The surface our binder covers is a mixed one: exposed strands, a neighboring helix and several loops, with hydrophobic side chains lying among arginines and aspartates. It belongs to a nucleotidyltransferase domain-containing protein from a Chloroflexota bacterium. Every structure and binding outcome here is computed, not measured.

Here is the target: MNPRRTRQVRTRKNKRVAPREIRAVVKKITQHFDPERVILFGSYAYGKPNAFSDVDLLVVLKTHERPRAKQIEIVRALSPHPFGMDILVRTPEQLEQRIRLGDPFMQEIAQRGKVLYERPRR

And here is our starting binder, a helical miniprotein of 86 residues: MKLIFKKMFKVFRKVVKELPGISELQIYSYADRLMEIIEYIDNEKEFEENLKYYSPKARRVFKKIYKDPELKKELKEIKKELEKLQ

The binder's second helix lies across target D86, R90 and F105, while its third meets the target helix running from R68 to R76. All swaps are in the binder, and each mutant is compared with its parent, the best design so far.

## Mutant 1

We begin with S29->D and R33->M, which are predicted to weaken affinity greatly. In the parent, S29 rests against target F105 and R33 forms a salt bridge with target D86. The mutant cannot be placed reliably, but we can suspect that aspartate is uncomfortable between an aromatic ring and nearby acids. We keep the parent.

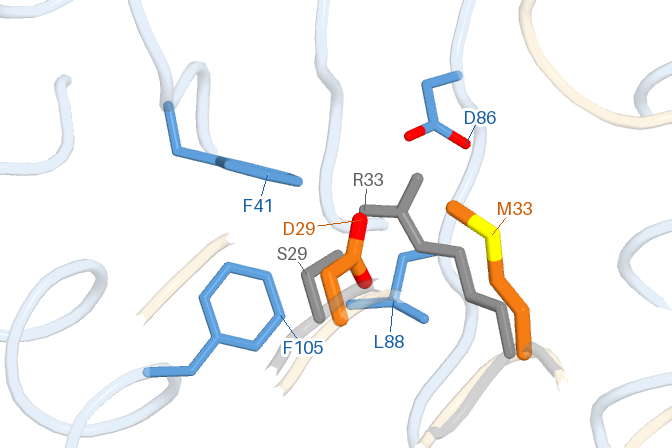
R33->M and S29->D, laid onto the parent's pose near target D86 and F105, with old side chains gray, new ones orange and target residues blue. Only one of the repeated predictions is pictured each time, with dashes for its possible hydrogen bonds; the discussion ignores those that don't recur across predictions.

## Mutant 2

With Y53->T, Y54->N and K57->E, predicted engagement fades sharply. The parent's Y53 lies along target I72 and V75 and hydrogen-bonds to R76, its Y54 holds target R68, and its K57 only grazes target D54. Again no trustworthy pose emerges. Losing the broad ring at 53 is a plausible cause, though we cannot separate the swaps.

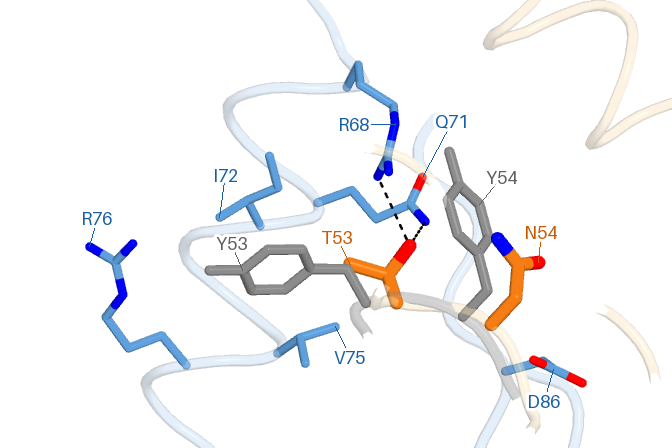
Y53->T and Y54->N beside target R68, I72, V75 and R76.

## Mutant 3

If we make D32->W, R33->G and Y54->T, the binder is expected to bind much worse. Gone are the side chains that paired with target R90, R98 and D86 and that leaned on target R68. The model offers no dependable arrangement to inspect, but glycine also tends to destabilize a helix, which may add to the damage.

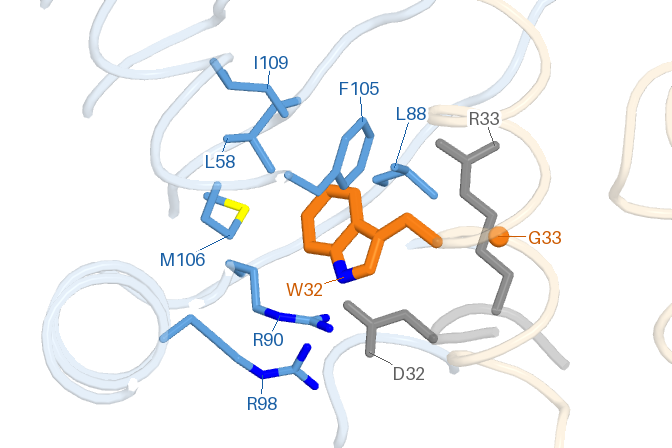
D32->W and R33->G near target L88, R90, R98 and F105.

## Mutant 4

The Y28->F, Y53->Q, P56->A mutant should, by prediction, bind less avidly than the parent. F28 keeps target P104 and F105 and adds E108, while A56 loses what were only glancing contacts. Q53 still reaches target Q71 and I72 but lets go of V75 and R76, and the whole binder shifts. Glutamine probably covers this helix less well than tyrosine.

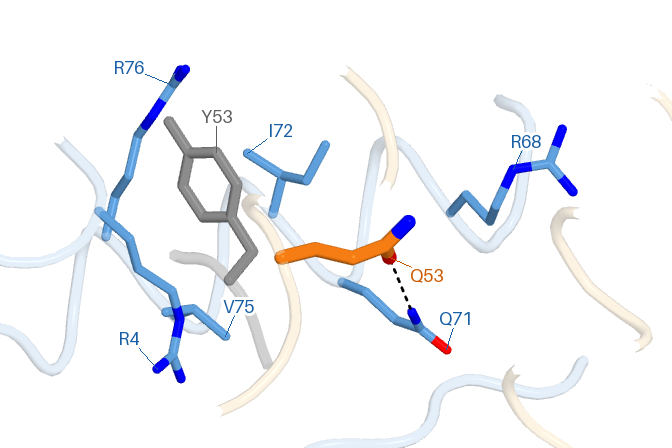
Y53->Q against target Q71, I72, V75 and R76.

## Mutant 5

Next come D32->Y, Y54->E and S55->N, and the computed verdict is unfavorable. Y32 trades salt bridges with target R90 and R98 for contact with R90, F105 and M106 and a hydrogen bond to D103. E54 pairs with target R68, and N55 moves from target D54 to bond with M85 and D86. These look reasonable, so the contacts leave the decline unexplained, although binder N50 does lose a hydrogen bond to target R68.

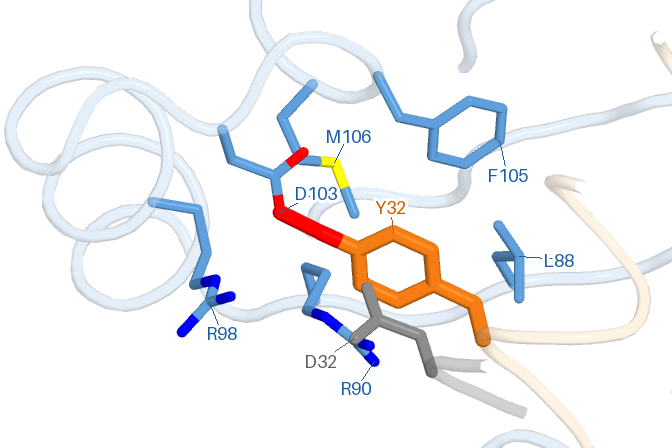
D32->Y among target R90, R98, D103, F105 and M106.

## Mutant 6

With D32->H, R33->G, E39->H and Y54->F, the modelled binder appears to hold less tightly. H32 hydrogen-bonds to target R90 and D103 and touches F105. But G33 abandons target D86, H39 abandons R66, and F54, lacking a hydroxyl, loses its hydrogen bond to R68. The binder seems to give up more than it gets.

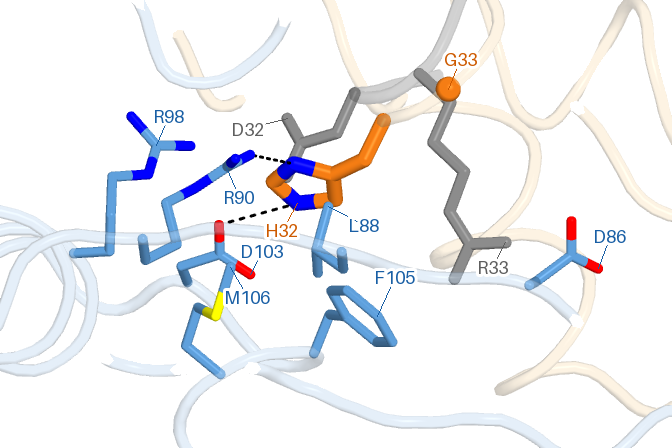
D32->H and R33->G near target D86, R90, D103 and F105.

## Mutant 7

Now consider N50->W, Y53->D and P56->N, predicted to weaken affinity severely. The parent's N50 hydrogen-bonds to target R68, its Y53 covers target I72 and V75, and its P56 is peripheral. The new pose is too uncertain to read, but a short acid seems a poor cover for that hydrophobic patch, and tryptophan may crowd the arginine. The starting design remains our parent.

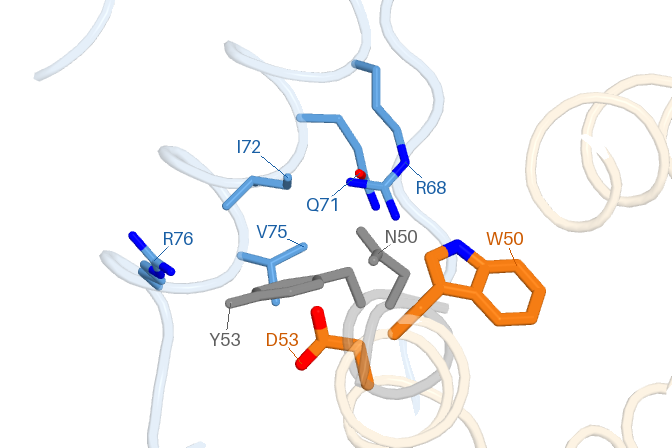
Y53->D and N50->W, laid onto the parent's pose beside target R68, I72 and R76.

## Mutant 8

For F5->Y, E36->Q, I37->M and S55->D, modelled engagement likely fades. Y5 gains a hold on target D103, P104 and F105. However, neutral Q36 loses the salt bridge to target R90, M37 drifts from R68, and D55 leaves target D54 and D86, perhaps through charge repulsion. The binder shifts, and the gain at its first helix apparently cannot compensate.

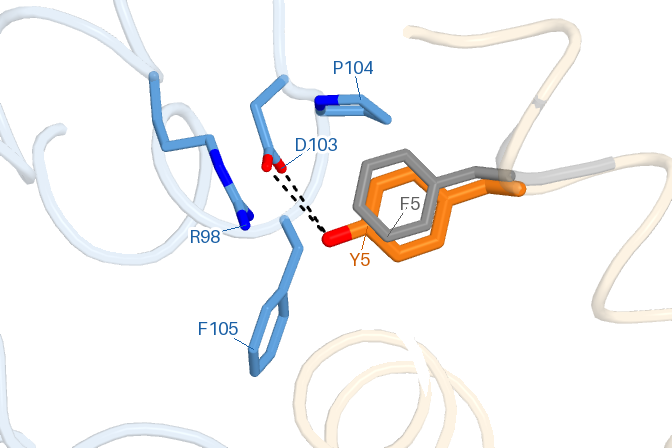
F5->Y near target D103, P104 and F105, with the old binder laid onto the new pose.

## Mutant 9

If R33->N and I37->V are made, the prediction is worse binding. Position 37 only brushes target R68 either way. N33 gives up the salt bridge to target D86 and scarcely reaches D86, I87 or L88. A short polar side chain may simply supply neither a charge partner nor hydrophobic cover here.

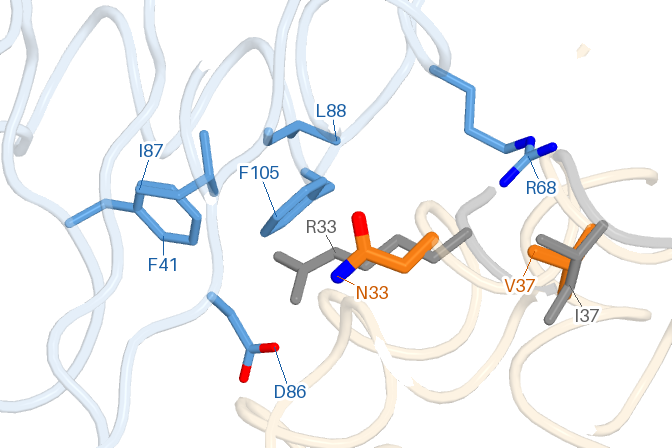
R33->N and I37->V near target R68, D86, I87 and L88.

## Mutant 10

The L25->S, E36->D mutant is expected to bind more avidly than its parent. S25 replaces leucine's contact with target P104 and E108 by a hydrogen bond to E108. D36 leaves target R68 but keeps the salt bridge to R90. A shorter acid may make that pairing with less flexibility to lose, though either swap could be responsible. This becomes our parent.

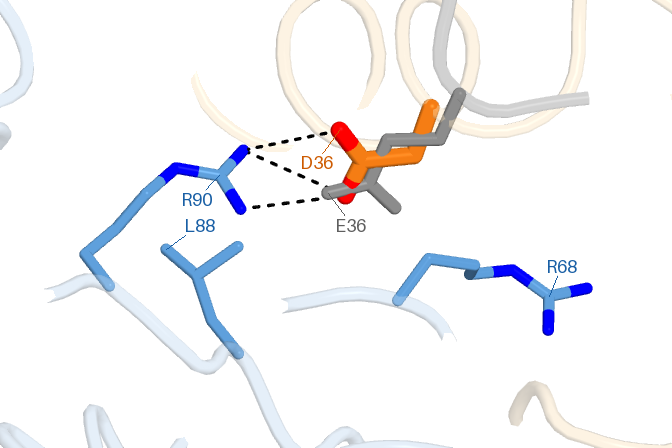
E36->D beside target R68, L88 and R90.

## Mutant 11

On that background, S29->L, R33->L and Y54->N come out as strongly favorable in the prediction. Where serine touched only target F105, L29 reaches F41, D56, D86 and F105. L33 surrenders a salt bridge, which in this parent goes to target D56, and settles against D86 and L88. N54 preserves the hydrogen bond to target R68, while S25 loses its bond to E108.

The likely lesson is that burying hydrophobic surface here is worth more than an exposed ion pair. Notice that Y54->N also appeared in mutant 2, so its company matters. We carry all three forward.

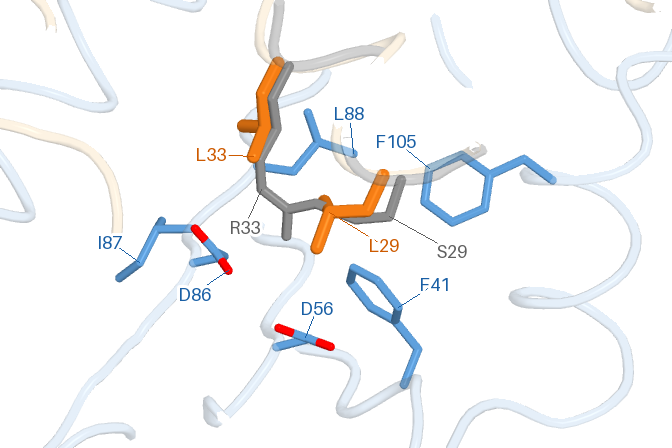
R33->L and S29->L against target F41, D56, D86, L88 and F105.

## Mutant 12

With F5->L, Y28->P, D32->Y and I41->V, the binder appears, in the model, to bind more tightly. L5 gives up most of the contact phenylalanine had with target R98 through P104. P28 still meets target F105, and V41 stays off the interface. Y32 exchanges its salt bridges for hydrogen bonds to target R98 and D103, lying against L88, F105 and M106.

Tyrosine plausibly extends the leucines' hydrophobic patch while removing a negative charge near target D103. The same swap was part of mutant 5, which lacked those leucines, so context may matter. This is the new parent.

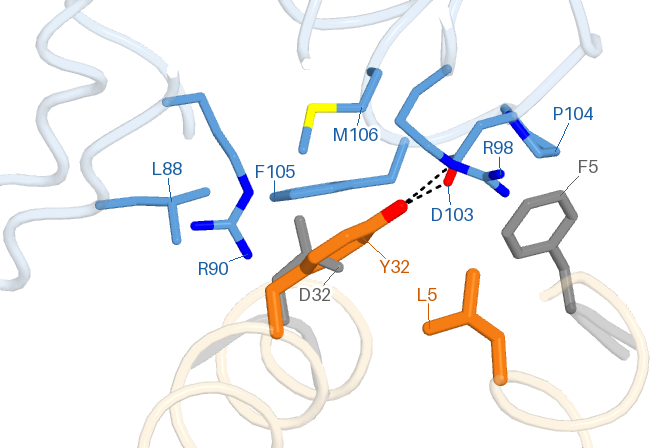
D32->Y and F5->L near target L88, R98, D103, F105 and M106.

## Mutant 13

L29->S, Y32->D and D36->E restore three starting residues, and they are predicted to weaken affinity greatly. S29 keeps target L88 and F105 but loses F41, D56 and D86. D32 pairs with target R90 but leaves the hydrophobic patch, and E36 no longer bridges to R90. This supports the three parental residues as a group, and we keep them.

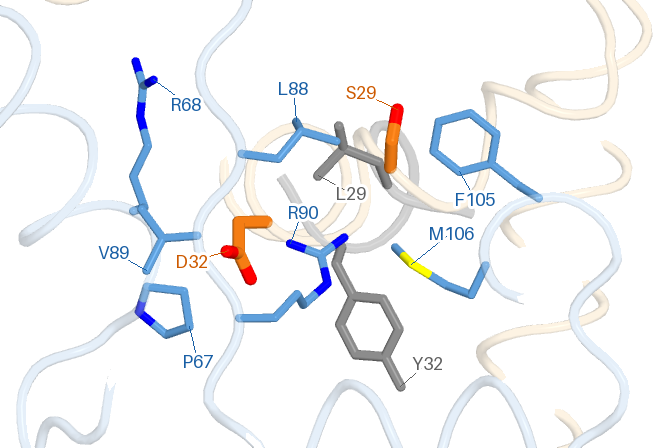
Y32->D and L29->S near target L88, R90 and F105, with the old binder laid onto the new pose.

## Mutant 14

The L5->E, P28->D, Y30->R variant's predicted engagement falls off steeply. Yet E5 gains a salt bridge to target R98, R30 turns a faint contact with D86 into another, and D28 still touches F105. The contacts do not account for so large a drop. Perhaps charge beside F105 is costly, or the swaps disturb the binder's own fold. The parent stands.

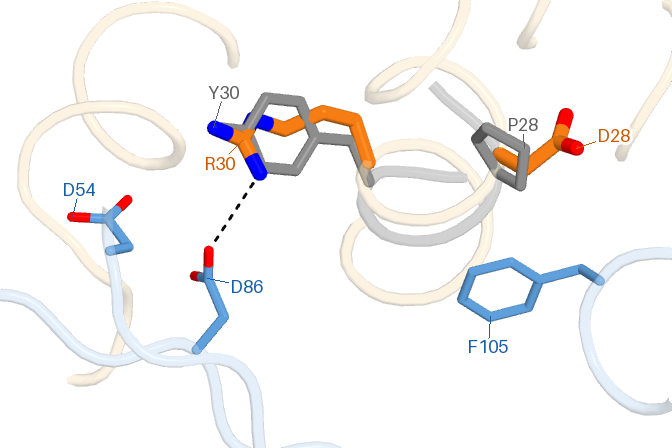
Y30->R and P28->D near target D54, D86 and F105.

## Mutant 15

If we make E39->Q and Y53->R, the binder is expected to bind worse. Q39 loses the salt bridge to target R66. R53 keeps target I72 and the backbone hydrogen bond to Q71, but puts a positive charge near R76, where tyrosine made a hydrogen bond. Binder N54 also releases target R68. Both swaps seem ill matched to this arginine-rich edge, and neither is kept.

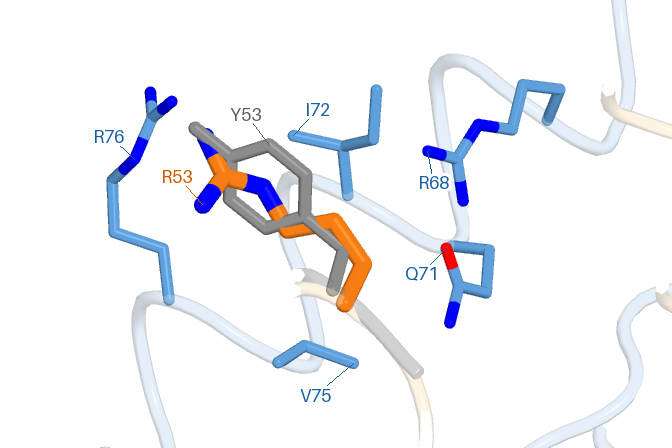
Y53->R beside target R68, Q71, I72 and R76.

## Mutant 16

The P28->Y, L29->S mutant should, by the computation, bind less avidly than the parent. Y28 adds target P104 to its contact with F105, but S29 retains only F41 and F105, losing D56, D86 and L88. As in mutant 13, serine probably leaves too much space unfilled, so we stay with the parent.

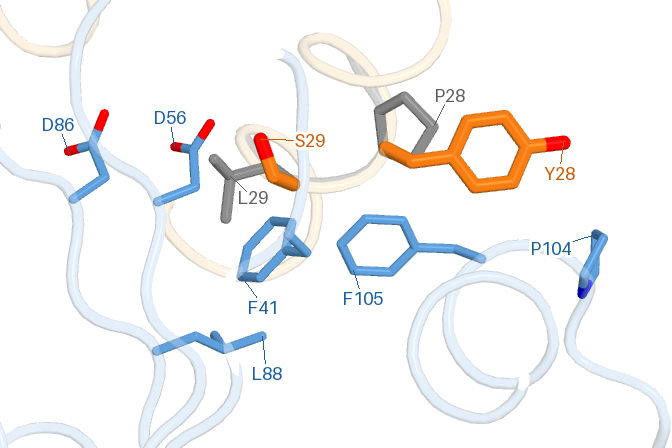
L29->S and P28->Y near target F41, D86, L88, P104 and F105.

## What this surface asks for

The best design overall is mutant 12, which also carries the swaps of mutants 10 and 11. It has a confidently modelled interface and is predicted to bind far better than the start.

Its sequence is: MKLILKKMFKVFRKVVKELPGISESQIPLYAYLLMDIIEYVDNEKEFEENLKYNSPKARRVFKKIYKDPELKKELKEIKKELEKLQ

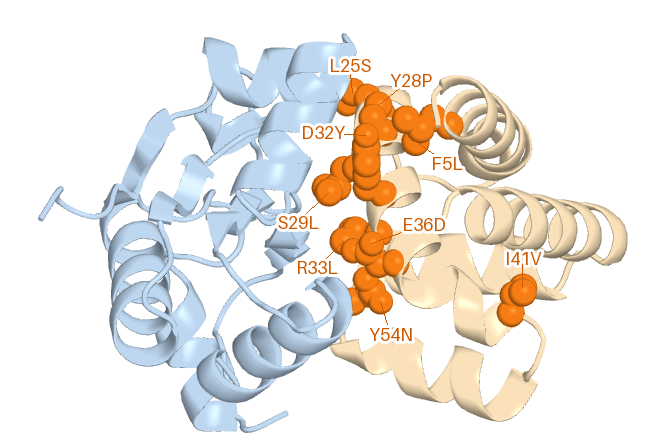
The whole final complex, with the target pale blue, the binder pale orange and side chains that differ from the start as orange spheres.

Because swaps always came in groups, the role of each is an inference. At the center, the predictions favor leucines at binder positions 29 and 33, together covering target F41, L88 and F105. Beside them they favor tyrosine at 32, whose ring meets target F105 and M106 while it hydrogen-bonds to R98 and D103.

Around that center, they favor acids facing arginines: binder D36 for target R90, and binder E39 for target R66. Binder Y53 suits target I72 and R76, and every mutant replacing it fared worse. Small polar residues complete the rim, with binder N50 and N54 bonding to target R68, and binder S55 to target D54 and D86.

The predictions discourage serine or aspartate at 29, glycine or asparagine at 33, neutralizing 36 or 39, and placing a charge at 53 or an acid at 55. Above all, they favor filling the hydrophobic center, even at the cost of salt bridges, and matching charges around its edge.